# Antibody Fv variants against a translation elongation factor-like protein

The target is a translation elongation factor-like protein: MAPDQPIGKITHFYSHLGVGIIALTTSLKVGDSIHVKGHTTDFTQEVKSLQLNHQDVNAGKKGDEIGVKLDQKVRHGDTVSLVTA

The starting Fv has a heavy chain (HC) and a light chain (LC), each numbered sequentially: VH: EVQLVQSGAEVKKPGSSVKVSCKASGYTFSKFDYSWVRQAPGQGLEWMGVIRLIFDTINYAQKFQGRVTITADESTSTAYMELSSLRSEDTAVYYCARASERGDTTLDYWGQGTLVTVSS VL: NFMLTQPHSVSESPGKTVTISCTRSSGNIKQQYVQWYQQRPGSAPTTVIYEDYLRPSGVPDRFSGSIDSSSNSASLTISGLKTEDEADYYCQSTDDSGIYFVFGGGTKLTVL

Computed backbone of the complex, before any changes:
Amino acid sequence: MAPDQPIGKITHFYSHLGVGIIALTTSLKVGDSIHVKGHTTDFTQEVKSLQLNHQDVNAGKKGDEIGVKLDQKVRHGDTVSLVTA
Amino acid sequence: EVQLVQSGAEVKKPGSSVKVSCKASGYTFSKFDYSWVRQAPGQGLEWMGVIRLIFDTINYAQKFQGRVTITADESTSTAYMELSSLRSEDTAVYYCARASERGDTTLDYWGQGTLVTVSS
Amino acid sequence: NFMLTQPHSVSESPGKTVTISCTRSSGNIKQQYVQWYQQRPGSAPTTVIYEDYLRPSGVPDRFSGSIDSSSNSASLTISGLKTEDEADYYCQSTDDSGIYFVFGGGTKLTVL
Repeated sequence: MAPDQPIGKITHFYSHLGVGIIALTTSLKVGDSIHVKGHTTDFTQEVKSLQLNHQDVNAGKKGDEIGVKLDQKVRHGDTVSLVTA
Repeated sequence: EVQLVQSGAEVKKPGSSVKVSCKASGYTFSKFDYSWVRQAPGQGLEWMGVIRLIFDTINYAQKFQGRVTITADESTSTAYMELSSLRSEDTAVYYCARASERGDTTLDYWGQGTLVTVSS
Repeated sequence: NFMLTQPHSVSESPGKTVTISCTRSSGNIKQQYVQWYQQRPGSAPTTVIYEDYLRPSGVPDRFSGSIDSSSNSASLTISGLKTEDEADYYCQSTDDSGIYFVFGGGTKLTVL
């Protein structure tokens, strides 16, 4: 099993929207699979939507703070990784 | 230093309205959510509603829908809660509380509370 | 449209440990964060536990929080009880949408 590629960390979670903000250290696009992991967080999901500056986008790049609709609650500092085969 | 300072105690007659203010200082007011929570004498905490300034949304607990209005004035860094059609059971201490910097479900700073007494 | 149920009161001696429960009547306790607030008479509440188990700066480590998915409940545990811990304690969470806040009924802790 290949290790997941880290792509950023959670900086904020808006529970009323189900949206996490990721400070990206590499690229991320709609359709990617991500693994969110922290002390009590461990799940994988597909990225179905991305927002940058409150606008829908298809991809984010290094240095973006990107909004991602998440299936489960997350915490500040949780690590986000790209799931690879 | 984060502070939330509320307006002073009020005595009101049934059927009237009250508007409580909550002035924020020590941080950027418009980056946070503000909830209003009340506590009747000898009773527990009861959430009334929230204004979420980043998203410009307001939500009220169903019990208060139609009687409560929550607003904010960003130029004065002040949140407001107005409760109309007051009844004796609305006698309570009313608190404003700010959501956590890290997420929107924790109330990490509270105002000192405002006693509203409704009596005939 | 759910409740968080706490015991009305608990008591215990100084130096001992107390656990205060918070049971969610519907939905899944683990899906939304649980906070715990301490309130002394005449004062505003203060946070002692947030996001299930985290402590704000200044809260001693004898306060701990936990989640039990099997009983659909959260717990606040206070070890090494001190007389200054005598207060009302409230759990709080949100509904399944994460929009609406709900408080538990509160628990009066007496330290005898």

All structures and effects described here are predictions from modelling, and none has been checked by experiment.

## The CDR-L2, CDR-L3 and CDR-H3 loops

The first mutant, LC Y53M, is predicted to leave binding about the same. The CDR-L2 tyrosine lies against target H39, T40 and R75, whereas methionine reaches only T40. The ring's wider contact therefore seems to add little, and the starting design remains the parent sequence, the best so far and the one from which the next mutant is made.

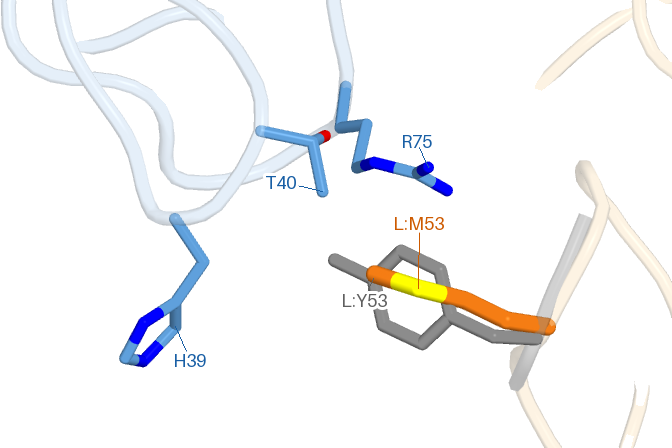
LC Y53M is shown with the old side chain in gray, the new one in orange and target H39, T40 and R75 in blue. The close-ups each come from a single predicted structure, whose polar contacts are dashed; the description keeps to bonds found in a majority of the models.

LC S97N is expected to bind about as well as the parent sequence and is not kept. Serine and asparagine, both small and polar, only graze target S15 and H16 from this CDR-L3 position.

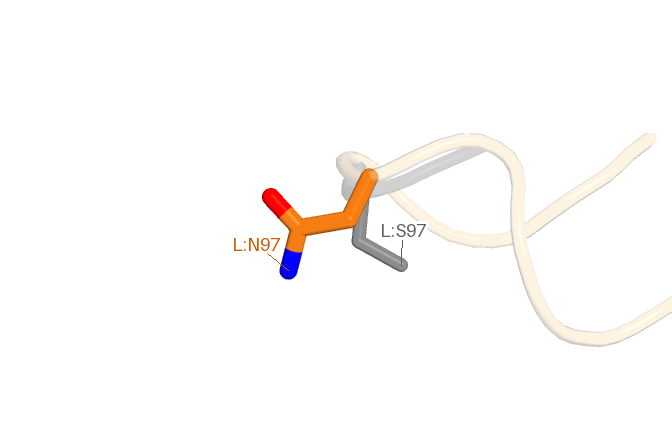
The LC S97N edit is seen in close-up.

HC R102Q makes no appreciable difference to predicted binding and is set aside. This CDR-H3 arginine rests against target H76 and hydrogen-bonds through its backbone to target H12. Glutamine keeps the backbone bond and gives up the packing, which suggests that the H76 contact is dispensable.

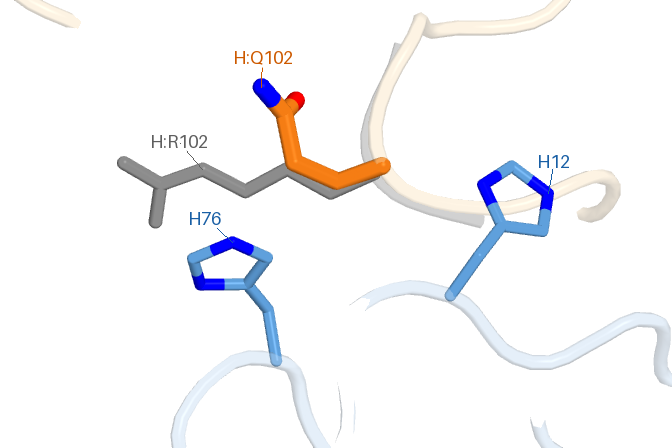
HC R102Q appears with target H12 and H76.

## The heavy chain around target Y14

HC F55V/G103D is expected to be a much weaker binder and is dropped. In the parent sequence, HC F55 of CDR-H2 lies against target Y14, H16, L17 and H54, while HC G103 only skims target H12 and F13. The mutant cannot be placed reliably on the target, so its contacts are unknown. Valine may be too short to cover the surface under the ring, or aspartate may bring unwelcome bulk and charge to CDR-H3, but the two effects cannot be separated.

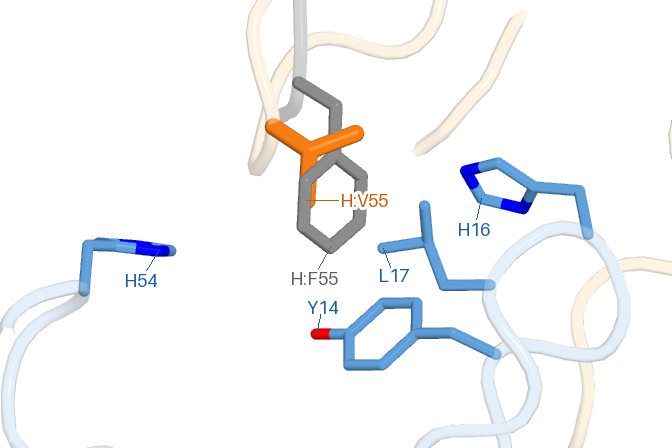
HC F55V is drawn with target Y14, H16, L17 and H54.

## The target loop from K73 to H76

With LC E51Q, predicted binding is essentially unchanged, and the parent sequence stands. The backbone hydrogen bond to target R75 persists, and glutamine adds packing against R75 and a bond to the backbone of target H76. Elsewhere, HC I54 meets target H54, HC D104 forms a main-chain bond with target F13, and HC G103 takes over the bond to target H12 from HC R102. LC Y33 loses its packing against target R75. The added contacts thus bring no net benefit.

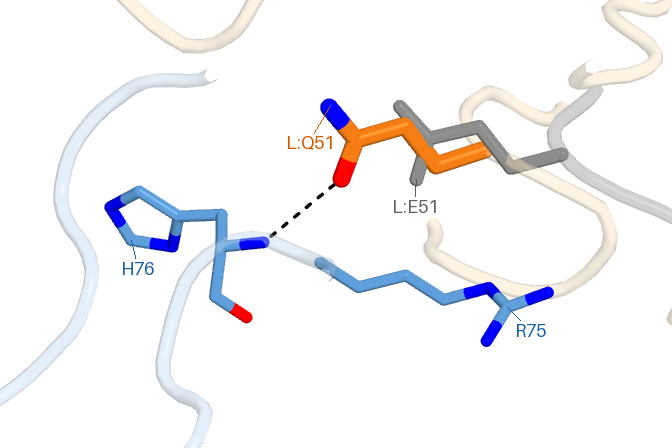
LC E51Q is shown beside target R75 and H76.

LC Y33E is predicted to weaken binding and is discarded. The CDR-L1 tyrosine lies along target K73 and R75 and hydrogen-bonds to the backbone of target V74 and R75. The glutamate mutant yields no dependable bound structure. An acid might seem suited to two basic neighbours, but lysine and arginine also have long hydrocarbon stems, which a ring probably covers better.

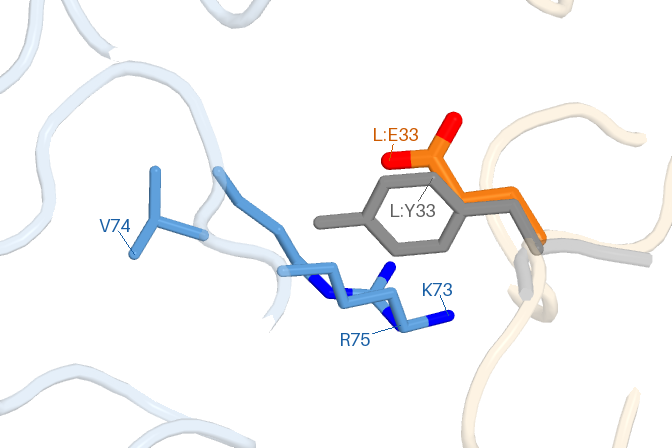
LC Y33E appears with target K73, V74 and R75.

HC R102N/LC Y53L is expected to bind much like the parent sequence, and neither edit is retained. Asparagine loses the backbone bond to target H12 and the packing against H76, merely brushing these residues and target T11 and F13. Leucine replaces the tyrosine's packing with glancing contact at target T40 and R75. Again, neither original side chain appears essential.

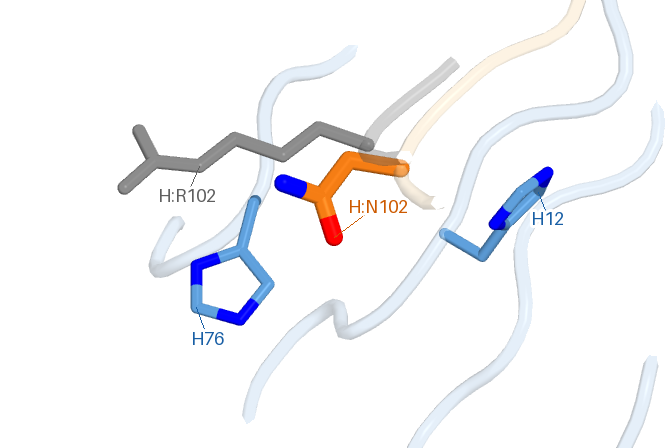
HC R102N is drawn with target H12 and H76.

LC D52W is predicted to weaken binding greatly and is rejected. The aspartate forms salt bridges with target K73 and R75, and with tryptophan the model finds no trustworthy arrangement of the complex. Loss of charge pairing is a likely cause, though the bulky indole may also fit poorly.

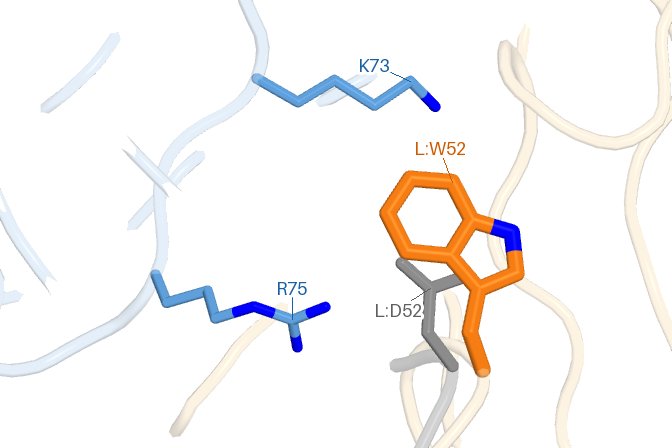
LC D52W is shown with target K73 and R75.

HC R102K leaves expected binding where it was and is not adopted. Lysine preserves the positive charge, the backbone bond to target H12 and the contact with target H76, in keeping with the tolerance already seen here.

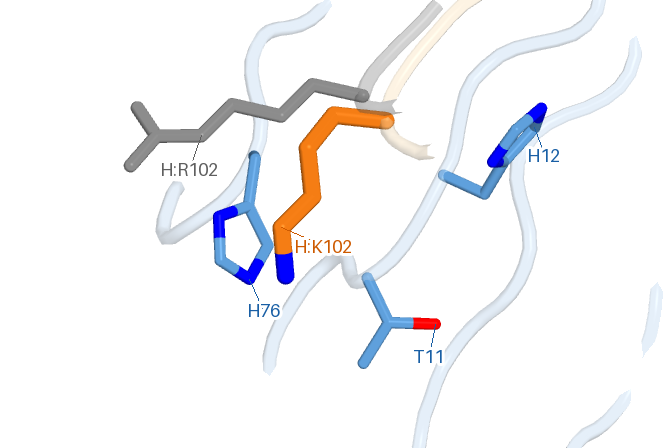
HC R102K appears beside target T11, H12 and H76.

## CDR-L1 and CDR-L2

LC N28S is predicted to be neutral for binding, so the parent sequence stays. Neither asparagine nor serine makes lasting contact with the target from this part of CDR-L1.

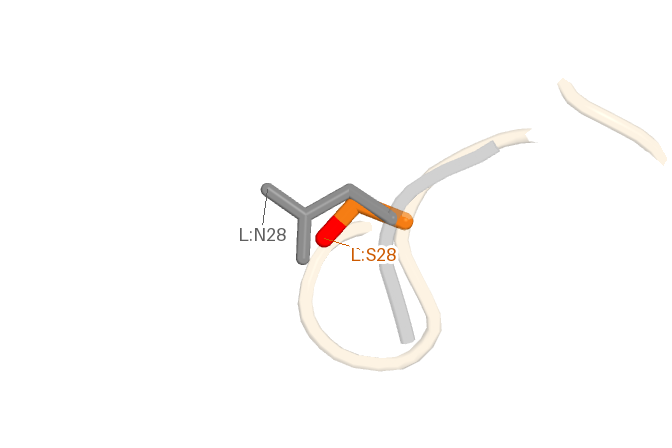
The LC N28S edit is seen in close-up.

LC Y53D is expected to be a stronger binder and becomes the parent sequence. Aspartate exchanges the ring's packing against target H39, T40 and R75 for a salt bridge with R75. LC D52 loses its own bridge to that arginine but keeps the one to target K73, so each basic residue now has a separate acidic partner. LC E51 and L54 also settle against target R75, and LC Y33 against target V74. Since methionine and leucine bring no gain at LC position 53, the benefit probably comes from the charge more than from removal of the ring.

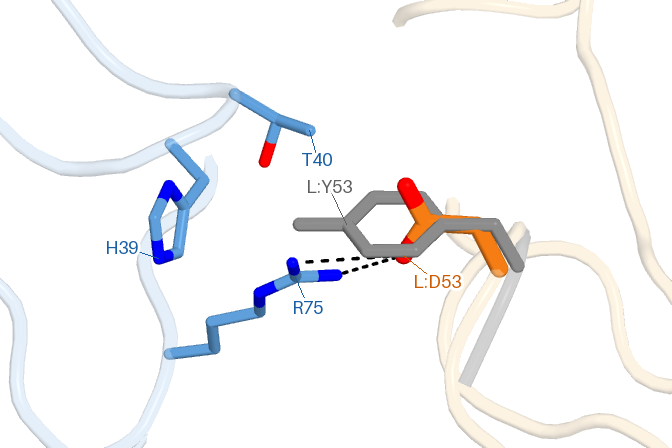
LC Y53D is drawn with target H39, T40 and R75.

## Around target S15, H16 and V74

HC D104W/LC Y33W is predicted to weaken binding severely and goes no further. In the parent sequence, HC D104 sits against target Y14 and S15 and hydrogen-bonds to both the backbone and side chains of target S15 and H16. LC Y33 covers target K73, V74 and R75. No reliable complex emerges for the mutant. Tryptophan cannot reproduce a carboxylate's array of hydrogen bonds and may crowd either site, but neither edit can be blamed alone.

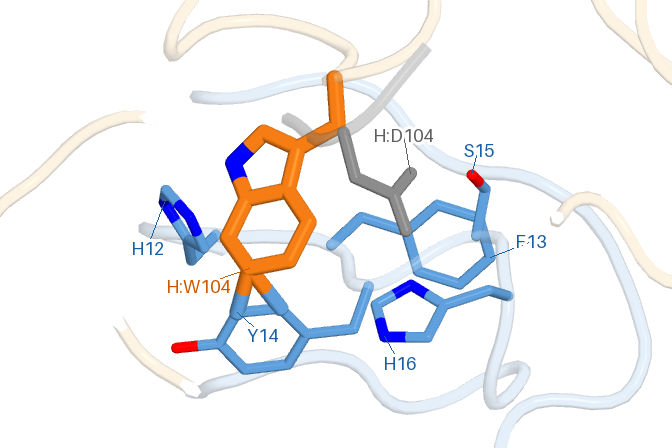
HC D104W is shown with target H12, F13, Y14, S15 and H16.

LC S97Y has little effect on predicted binding and is left out. Even the large tyrosine stays at the fringe of target S15 and H16, as serine does. A hydrogen bond appears between HC R52 and target H16 without evident benefit.

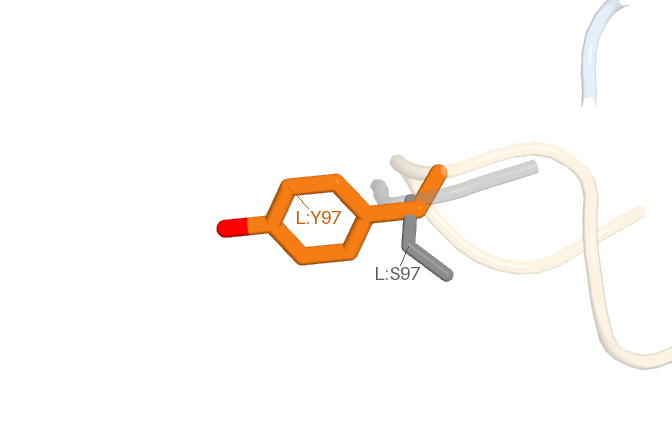
The LC S97Y edit is seen in close-up.

LC Q31T/Y33F is predicted to strengthen binding, and both edits enter the parent sequence. Threonine, like glutamine before it, scarcely reaches target K73. Phenylalanine keeps the packing against target K73, V74 and R75 but, lacking a hydroxyl, loses the hydrogen bond to the V74 backbone. The ring thus seems to matter more than the hydroxyl. The contacts do not explain the gain, which could come from either edit or both.

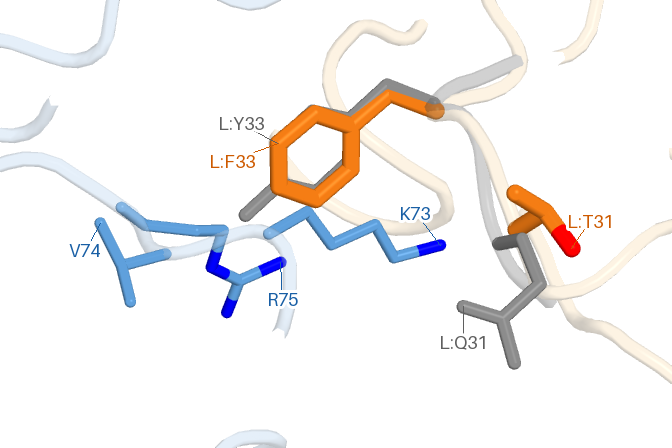
LC Q31T/Y33F appears with target K73, V74 and R75.

## The heavy chain along target H12 to H16

HC R52Q is expected to be a far weaker binder, so arginine stays. The CDR-H2 arginine lies against target H16, and glutamine keeps that contact while adding a hydrogen bond to it. New bonds also join the backbones of HC R102 and target F13, and the LC G98 backbone and target S15. These contacts do not account for the loss. Arginine's reach or charge may matter in some less direct way.

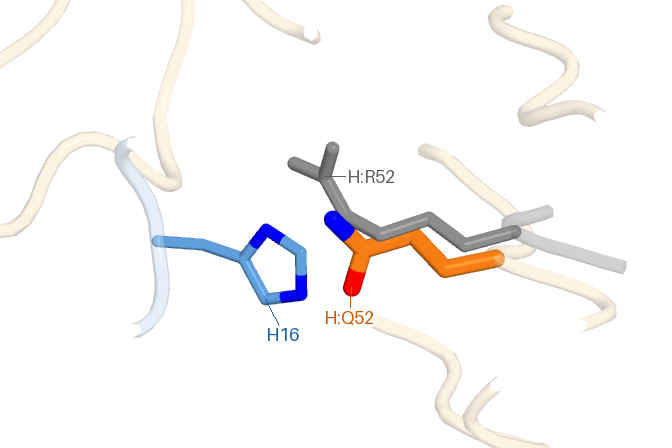
HC R52Q is drawn beside target H16.

HC G103S is predicted to strengthen binding and is carried into the parent sequence. Glycine only skims target H12 and F13, and serine has no persistent contact with the target, so direct interactions offer no explanation. Serine allows fewer backbone conformations than glycine and may steady CDR-H3 next to HC D104.

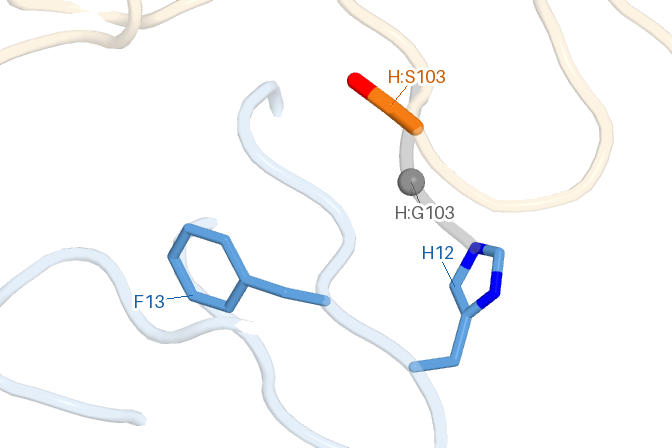
HC G103S is shown with target H12 and F13.

## Light-chain backbone contacts with target K73 and R75

LC E51L is expected to be a weaker binder and is not kept. Leucine retains both the backbone bond to target R75 and the packing against it, and HC R102 regains a backbone bond to target H12, so lost contacts are not the evident cause. Glutamine is tolerated here in an earlier parent sequence, which hints that polarity or shape matters more than charge alone.

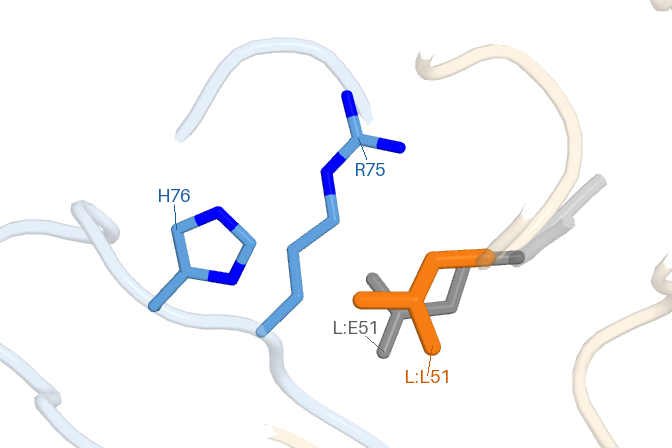
LC E51L appears with target R75 and H76.

LC K30L is predicted to weaken binding, and the parent sequence is unchanged. The backbone hydrogen bond to target K73 survives, leaving the loss unexplained by contacts. A branched, nonpolar side chain may simply suit this part of CDR-L1 less well.

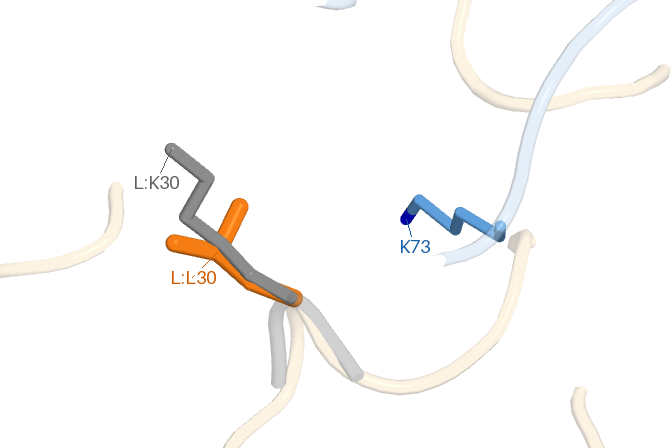
LC K30L is drawn beside target K73.

## The interface as a whole

The best design combines HC G103S with LC Q31T/Y33F/Y53D. It is expected to be a much stronger binder than the starting Fv, and its interface is modelled with confidence.

Its sequence is: VH: EVQLVQSGAEVKKPGSSVKVSCKASGYTFSKFDYSWVRQAPGQGLEWMGVIRLIFDTINYAQKFQGRVTITADESTSTAYMELSSLRSEDTAVYYCARASERSDTTLDYWGQGTLVTVSS VL: NFMLTQPHSVSESPGKTVTISCTRSSGNIKTQFVQWYQQRPGSAPTTVIYEDDLRPSGVPDRFSGSIDSSSNSASLTISGLKTEDEADYYCQSTDDSGIYFVFGGGTKLTVL

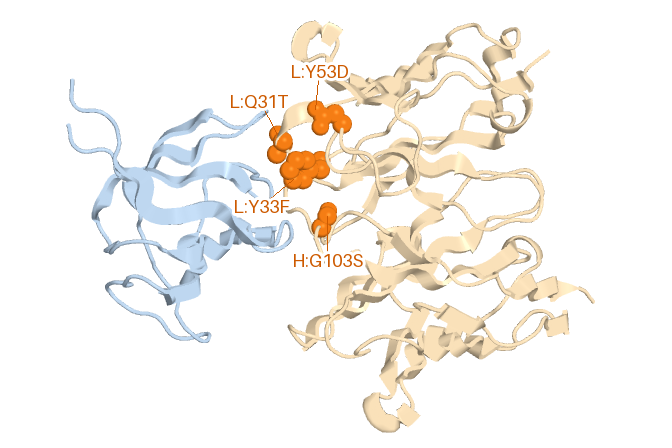
The whole final complex shows the target in pale blue, the binder in pale orange and the side chains that differ from the start as orange spheres.

At the target's basic loop, the predictions favor paired charges beside an aromatic ring: LC D52 for target K73, LC D53 for target R75, and LC F33 across K73, V74 and R75. Around target Y14 to L17, they favor retaining the hydrogen-bonding aspartate at HC 104, the phenyl ring at HC 55 and the arginine at HC 52, although the first two are changed only in double mutants. LC I99 adds nonpolar contact with target H16, and the backbones of HC E101 and LC K30, Q32 and E51 supply further hydrogen bonds. Serine is preferred to glycine at HC 103, while HC 102, LC 28 and LC 97 tolerate the replacements tried.

The predictions disfavor tryptophan in place of the interface aspartates, glutamate in place of the LC 33 ring, glutamine at HC 52, the HC F55V/G103D pair, and leucine at LC 30 or LC 51. Some of these edits preserve or even add contacts, so a fuller-looking interface is not enough reason to expect stronger binding.